# A nanobody against a Butyrivibrio acyl-CoA thioester hydrolase

A helix-borne tyrosine marks this site on the target, a YbgC/YbaW family acyl-CoA thioester hydrolase from Butyrivibrio. The site also takes in a mostly nonpolar patch, several glutamates, and a loop carrying an aspartate, a lysine and a phenylalanine. The binder is a 116-residue nanobody. All structures and outcomes here are computed predictions, not measurements.

Target sequence: MYNYERQVKYYETDKMGVVHHSNYIRWFEEARVEFMRDNDISYRHMEEEGIQIPVVSVSCKYKSPAKFDDDVIVKTWIKKFNGIIIELAYEVVDKNDGQIRVTGESSHCFVDDKTFKPINLKREREDLYNRFEKAAEE

Starting design: EVQLVESGGGLVQAGGSLGLSCSASGLIFSEYSMGWYRQAPGKQREFVARITTGGSTAYADTVKGRFTISRDNAKNTVYLQMNSLKPEDTAVYYCSSFGMFSFVYWGQGTLVTVSS

This is the structural model for those sequences.
């Protein structure tokens, strides 16, 4: 699990003074990038080897609103990993009182950047597979 | 909203040159790898070239030495310079973007026709 801290920005809020629902998906993206960096999984190295990890699906469940100037924690962990598909889970909480704002999930597929066909990391990039497997145990 | 818009397509004689560009909006361009793909009538879409966030390039064997991909992060634009064009290069050319664990985005395409 990885805790990504950020502050809600003015431009992320709607006319009601609350975070527009679409921004939580962007926060998930920020958090998973930091999660991967924390686990020594480099997107730059993957792209140099022609590996891409597109989003297959993303979902959110909205529990309570975050507001301008709140500090939040985006918790991120690997829910499932089999070397072809990776599923991530997210929980956005208020930093001050821990109140849950949003829960979410995303699914991603490892693909070749030339053909967009699936890659089996266990067979084709065992070192990268082992890094993701280790990150899933934490 | 992410939008990719290709331009620069047209009719050109064999042996000629043509420059394509693709303008991106709605994303942090410097964080995305960019690619060019093409589709001739009745054929599957095929890889042409890609450029990573760090500037590393790769090309299809059929275009290597003739085509050059480049990017200008200040203008949110990726380019494809096509030299020594052949009739076999006739296709609709598509721009695509790849982000860190993001959706793959596609442009609507620009037609390049190379006449003999």
């Amino acid at each position: 699990m990885y805790n990504y801290e950020r502050q809600v920005k003015y431009y992320e809020t709607d006319k009601m003074g609350v975070v527009h629902h679409s921004n939580y998906i962007r926060w998930f993206e920020e958090a998973r990038v930091e999660f991967m960096r924390d686990n020594d999984i480099s997107y730059r190295h993957m792209e140099e080897e022609g590996i891409q990890i597109p989003v297959v699906s993303v979902s959110c469940k909205y529990k309570s609103p975050a507001k301008f100037d709140d500090d939040v924690i985006v918790k991120t962990w690997i829910k499932k990993f089999n070397g072809i598909i990776i599923e991530l889970a997210y929980e956005v909480v208020d930093k001050n009182d821990g109140q849950i704002r949003v829960t979410g999930e995303s699914s991603h597929c490892f693909v070749d950047d030339k053909t967009f066909k699936p890659i089996n990391l266990k067979r084709e990039r065992e070192d990268l597979y082992n890094r993701f497997e280790k990150a899933a145990e934490e | 909203e992410v939008q990719l818009v290709e331009s620069g397509g047209g009719l050109v004689q064999a042996g000629g040159s043509l420059g394509l560009s693709c303008s991106a909006s709605g994303l942090i361009f410097s964080e995305y790898s960019m690619g060019w793909y093409r589709q001739a009538p009745g054929k599957q879409r095929e890889f042409v070239a890609r450029i990573t966030t760090g500037g590393s390039t790769a090309y299809a064997d059929t275009v290597k030495g003739r085509f050059t991909i480049s990017r200008d992060n200040a203008k949110n634009t990726v380019y494809l310079q096509m030299n020594s064009l052949k009739p076999e290069d006739t296709a609709v050319y598509y721009c695509s973007s790849f982000g860190m664990f993001s959706f793959v985005y596609w442009g609507q395409g620009t037609l390049v026709t190379v006449s003999s």

Numbering runs sequentially along each chain, without an antibody scheme. At the start, the binder's CDR3 meets that tyrosine, target Tyr43, and the nonpolar patch. CDR2 faces target Glu47 and Asp113, while framework aromatics rest against target Lys114 and Phe116.

Trial 1. With Phe101Met in place in CDR3, the target is predicted to be engaged better than by the starting design. Both residues hydrogen-bond through their backbone to target Arg32 and lie against target Met36, Ile53 and His108. Methionine gives up packing against target Arg32 and Phe132 but reaches Ile86 and Leu88, suggesting that a flexible nonpolar chain fits this pocket better than a rigid ring. The swap is kept.

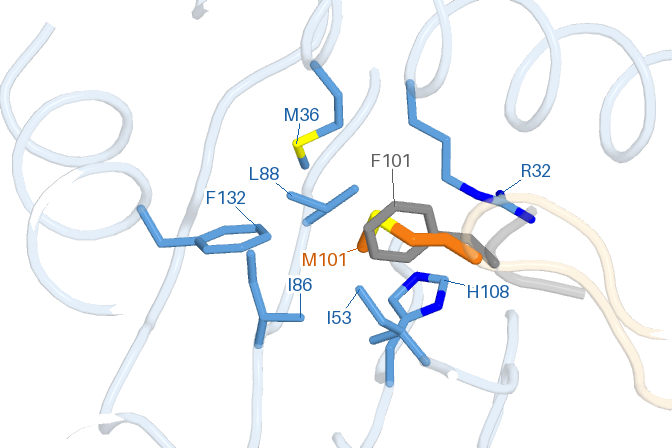
Phe101Met, with the old side chain gray, the new one orange, and target Arg32, Met36, Ile53, Ile86, Leu88, His108 and Phe132 blue. Only one of the repeated predictions is pictured each time, with dashes for its possible hydrogen bonds; the text counts only contacts that most of the models share.

Trial 2. Given Gly54Gln and Ala58Glu in CDR2, the variant is expected to surpass the best design so far in binding the target. The small original residues only graze the surface. Binder Gln54 now rests against target Arg44, and binder Glu58 lies along target Lys114 and forms a salt bridge with it. Either the added contact or the charge pairing could be responsible, and both swaps are carried forward.

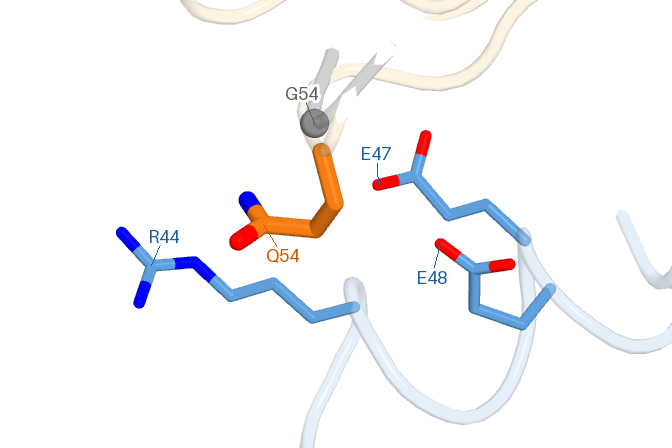
Gly54Gln with target Arg44, Glu47 and Glu48.

Trial 3. Swapping in Ser56Asp in CDR2 and Ser102Pro in CDR3 is predicted to leave the nanobody a far weaker binder. The variant cannot be placed reliably, so only the old contacts offer clues. Binder Ser56 hydrogen-bonds to target Glu48, which might repel an aspartate. Binder Ser102 pairs backbone to backbone with target Val55, a bond that proline, lacking an amide hydrogen, could disrupt. Neither swap is kept.

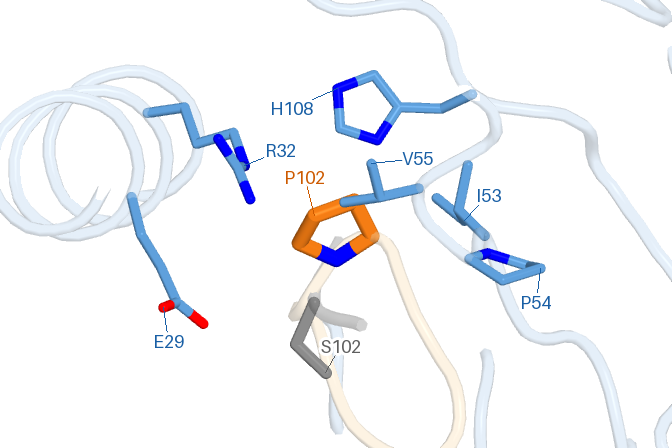
Ser102Pro laid onto the earlier design's pose, with target Glu29, Arg32, Pro54 and Val55.

Trial 4. With Glu58Gln in CDR2 and Val104Met in CDR3, the target is engaged worse in the model than by the best design so far. Binder Gln58 still touches target Lys114, but a hydrogen bond replaces the salt bridge. Binder position 104 moves its contact from target Pro54 to Phe116. The lost charge pair is a plausible cause, though the two effects cannot be separated. Both swaps are dropped.

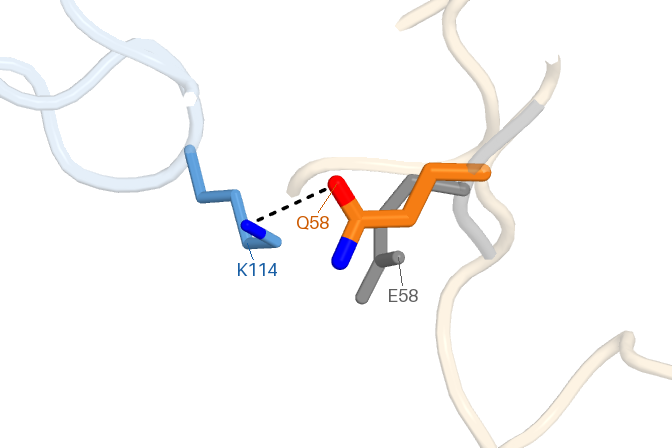
Glu58Gln beside target Lys114.

Trial 5. Given Tyr32Leu in CDR1 and Thr53Gly in CDR2, binding is expected to fall far short of the best design so far. Binder position 32 only brushes the target with either side chain. Binder Thr53, however, sits against target Glu47 and hydrogen-bonds to it through both backbone and side chain, and glycine retains almost none of this. That loss is the likelier cause, despite a new bond from binder Ser33 to the same glutamate. The pair is discarded.

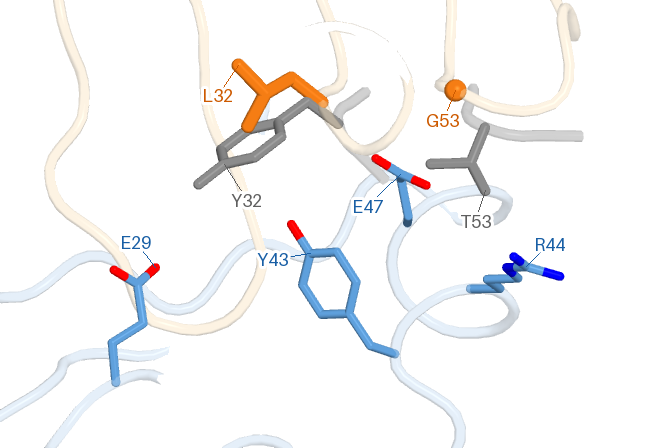
Thr53Gly and Tyr32Leu with target Glu29, Tyr43, Arg44 and Glu47.

Trial 6. Swapping in Tyr32Arg in CDR1 and Met100Phe in CDR3 is predicted to make the nanobody a stronger binder. Binder Arg32 finds no lasting partner. Binder Phe100 keeps methionine's contacts with target Val33, Met36 and Tyr43, loses Met46, and adds Ile41 and Ser42. Nearby, binder Ser102 gains a hydrogen bond to target Glu29. The ring's broader coverage is a likely explanation, although neither swap is tested alone. Both join the best design so far.

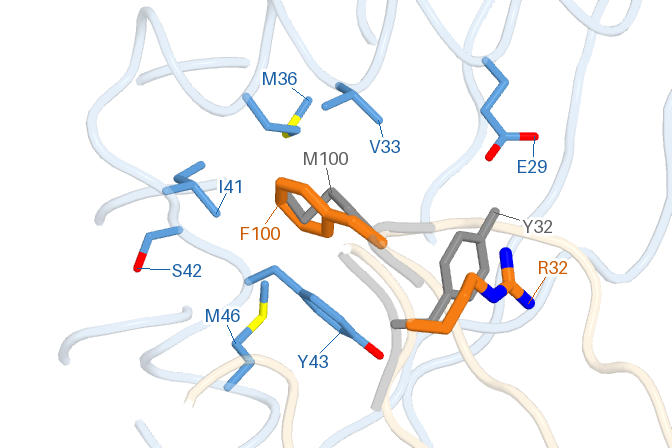
Met100Phe and Tyr32Arg with target Glu29, Val33, Met36, Ile41, Ser42, Tyr43 and Met46.

Trial 7. With Arg50Thr and Glu58Met in place in CDR2, predicted engagement of the target is worse than for the best design so far. Two salt bridges disappear together. Binder Thr50 hardly reaches target Asp113, and binder Met58 lies against target Lys114 with no charge to offer. This target loop appears to favor complementary charges over contact alone. Neither swap is retained.

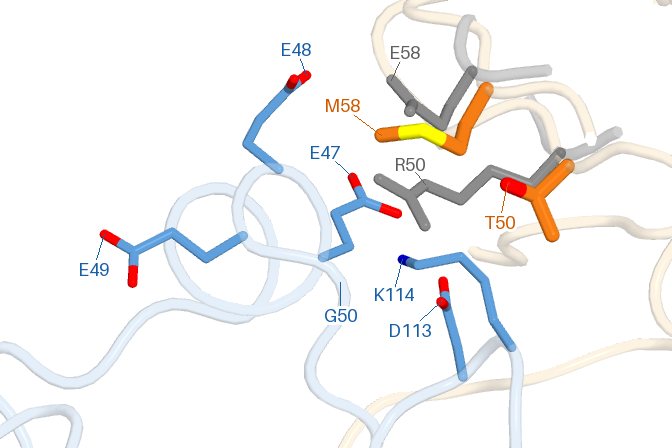
Arg50Thr and Glu58Met with target Glu47, Glu48, Asp113 and Lys114.

Trial 8. Given Thr53Tyr and Ser56Lys in CDR2, the variant is expected to bind less well than the best design so far. Binder Tyr53 leans on target Tyr43 and Arg44 and bonds to the latter's backbone, but gives up threonine's hydrogen bonds to target Glu47. Binder position 56 goes from grazing target Glu48 to having no consistent contact. The new interactions apparently do not make up for the old ones, and both swaps are dropped.

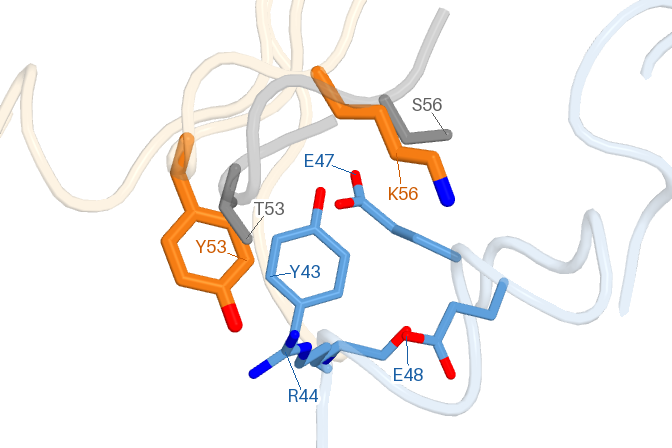
Thr53Tyr and Ser56Lys with target Tyr43, Arg44, Glu47 and Glu48.

Trial 9. Swapping in Thr52Tyr in CDR2 is computed to leave the nanobody a weaker binder. Threonine fits against target Glu47 and Glu48, whereas tyrosine keeps only the first and extends to hydrogen-bond with target Asp113. Binder Glu58 also ends up close to that aspartate. Lost packing and repulsion between the acids may outweigh the added bonding. Threonine stays.

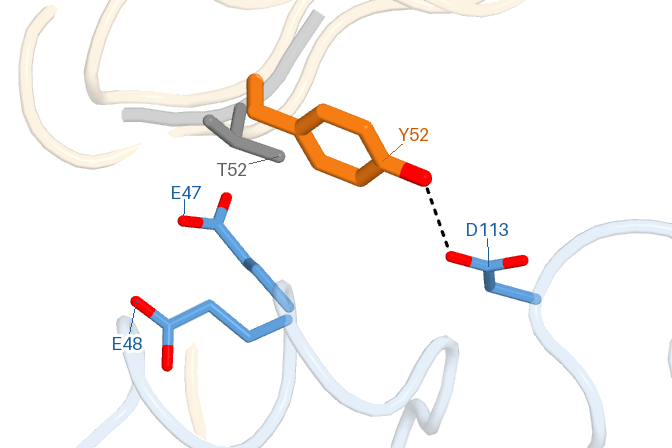
Thr52Tyr with target Glu47, Glu48 and Asp113.

Trial 10. With Arg50Pro in place in CDR2, the target is predicted to be engaged worse than by the best design so far. Arginine lies against target Asp113 and forms a salt bridge with it, while proline makes no sustained contact. This single swap points to the value of the arginine, although proline may also strain the backbone. It is not carried forward.

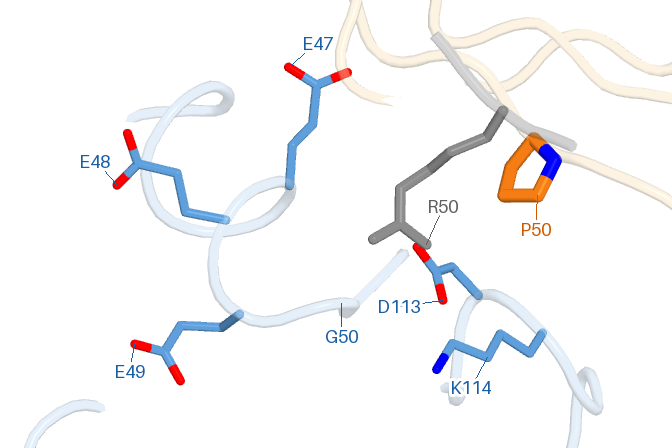
Arg50Pro with target Glu47 through Gly50, Asp113 and Lys114.

Trial 11. Given Arg50Ile in CDR2, the variant is expected to fall short of the best design so far in binding. Isoleucine preserves contact with target Asp113 but cannot pair with its charge, and binder Glu58 now lies near that acid. Filling the space therefore seems insufficient. The arginine, which stays, may both hold the aspartate and offset the binder's nearby negative charge.

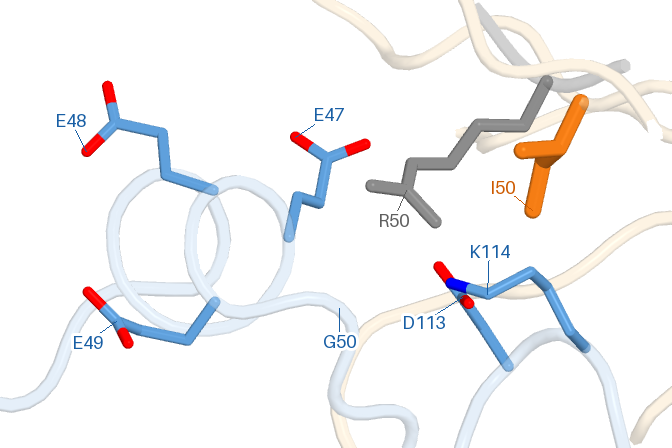
Arg50Ile with target Glu47 through Gly50, Asp113 and Lys114.

Trial 12. Swapping in Glu31Leu in CDR1 and Phe98Asn in CDR3 is predicted to give a weaker binder. Binder position 31 only skims target Tyr43 before and after. Binder Asn98 keeps the backbone hydrogen bond to that tyrosine and the contact with target Gln52, but no longer reaches target Phe116. Losing this contact between aromatic side chains probably contributes. Both swaps are set aside.

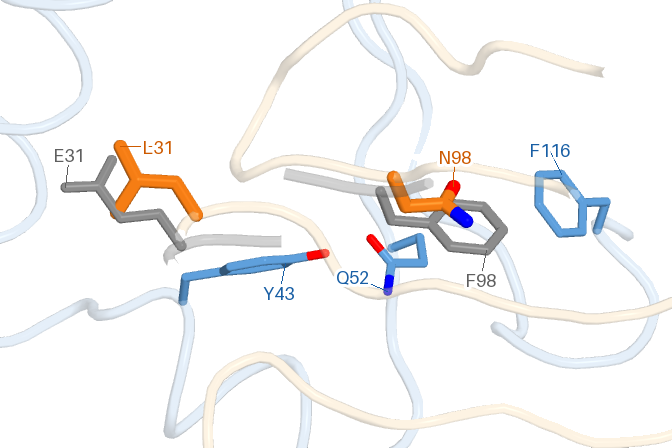
Phe98Asn and Glu31Leu with target Tyr43, Gln52 and Phe116.

Trial 13. With Arg50Val in CDR2 and Ser102Asp in CDR3, modelled engagement of the target is far worse than for the best design so far. Valine loses the salt bridge to target Asp113. Binder Asp102 keeps the backbone pairing with target Val55, but presses a negative charge against target Glu29, where serine makes a hydrogen bond. The two electrostatic penalties may add up to the large drop. Neither swap is kept.

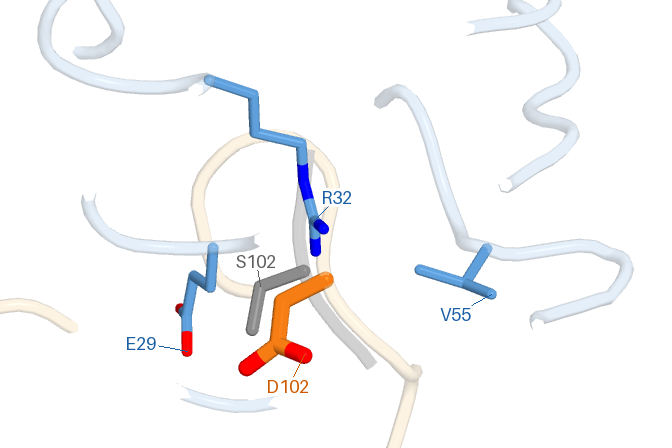
Ser102Asp with target Glu29, Arg32 and Val55.

Trial 14. Given Gly99Pro and Met101Lys in CDR3, binding is expected to fall far below that of the best design so far. No dependable arrangement of the complex emerges, so the explanation is tentative. Lysine would bring a charge among target Met36, Ile53 and Ile86, where methionine sits. Proline could distort the loop where glycine passes target Tyr43 and Gln52. The pair is discarded.

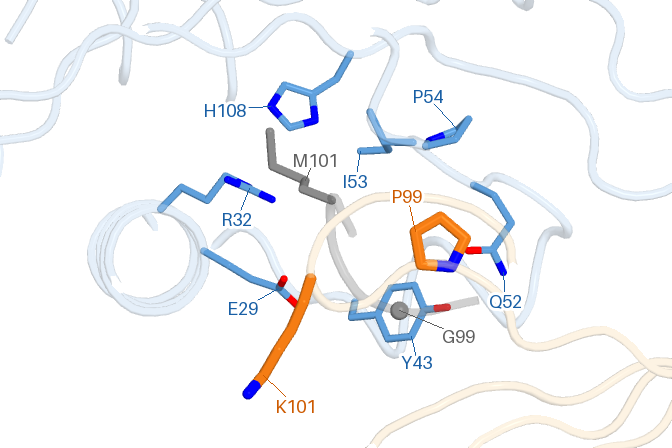
Met101Lys and Gly99Pro laid onto the earlier design's pose, with target Arg32, Tyr43, Gln52, Ile53 and His108.

Trial 15. Swapping in Thr52Ser in CDR2 and Gly99Asn in CDR3 is predicted to leave the nanobody a much weaker binder. Serine loses most of threonine's contact with target Glu47 and Glu48, and neighboring binder Thr53 loses its hydrogen bonds to target Glu47. Binder Asn99, like glycine, makes only glancing contacts. The missing methyl group may loosen CDR2, or asparagine may disturb a CDR3 shape that suits glycine. Both swaps are dropped.

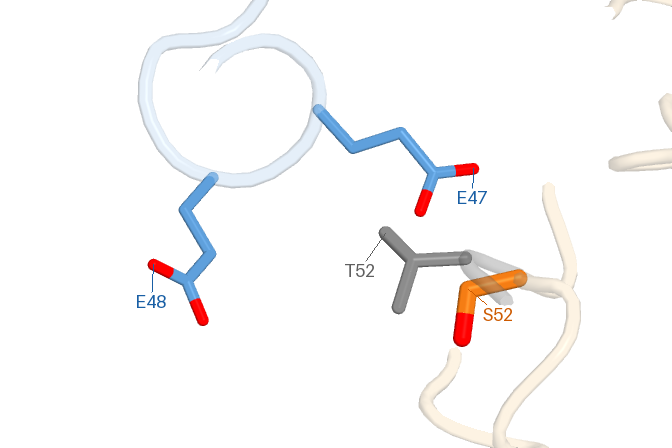
Thr52Ser with target Glu47 and Glu48.

Trial 16. With Phe100Trp and Met101Arg in place in CDR3, the target is predicted to be engaged far worse than by the best design so far. The variant's placement is too uncertain to assign contacts. The old side chains cover target Val33, Met36, Tyr43, Ile53 and Ile86, where tryptophan may be too bulky and arginine's charge costly to bury. Neither swap is retained.

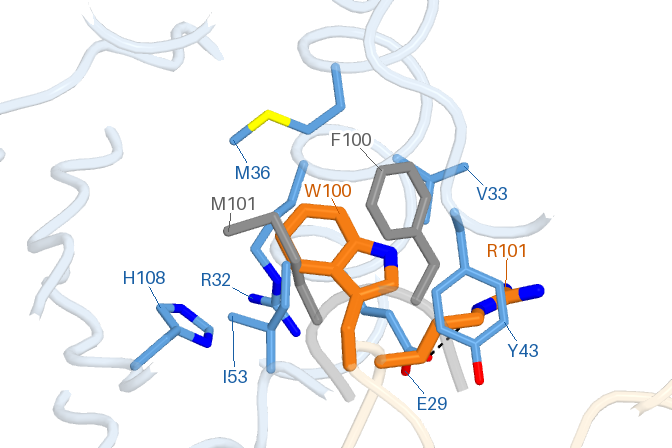
Phe100Trp and Met101Arg laid onto the earlier design's pose, with target Arg32, Val33, Met36, Tyr43, Ile53 and His108.

The best design overall is the one from trial 6, carrying Tyr32Arg, Gly54Gln, Ala58Glu, Met100Phe and Phe101Met. It is predicted to bind far better than the starting design, and its interface is modelled with confidence.

Final design: EVQLVESGGGLVQAGGSLGLSCSASGLIFSERSMGWYRQAPGKQREFVARITTQGSTEYADTVKGRFTISRDNAKNTVYLQMNSLKPEDTAVYYCSSFGFMSFVYWGQGTLVTVSS

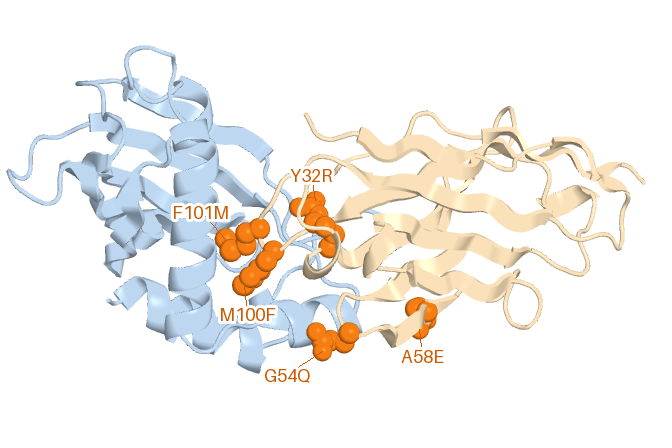
The whole final complex, with the target pale blue, the binder pale orange and the side chains that differ from the start as orange spheres.

The predictions favor a CDR3 with nonpolar side chains at its center: phenylalanine at binder position 100 against target Tyr43, and flexible methionine at 101 reaching target Ile53 and Ile86. Only the methionine's benefit is isolated by a single swap. Around these, the favored binder has an aromatic at 98 against target Phe116, glycine at 99, and serine at 102, bonding to target Glu29 and the backbone of Val55. Binder framework residues Tyr37, Phe47 and Trp106 also line the interface but are untested.

In CDR2, the predictions favor matched charges and compact polar residues. Binder Arg50 pairs with target Asp113, binder Glu58 pairs with target Lys114, and binder Gln54 rests on target Arg44. Threonines at binder positions 52 and 53 hold target Glu47 through packing and hydrogen bonds.

Single swaps argue against an uncharged residue at binder position 50 and a bulky ring at 52. The largest predicted losses all come from paired swaps, so individual blame is less certain. They caution against proline at binder position 99 or 102, a positive charge at 101, an acid facing target Glu29, and trimming the threonine at binder position 52 or 53.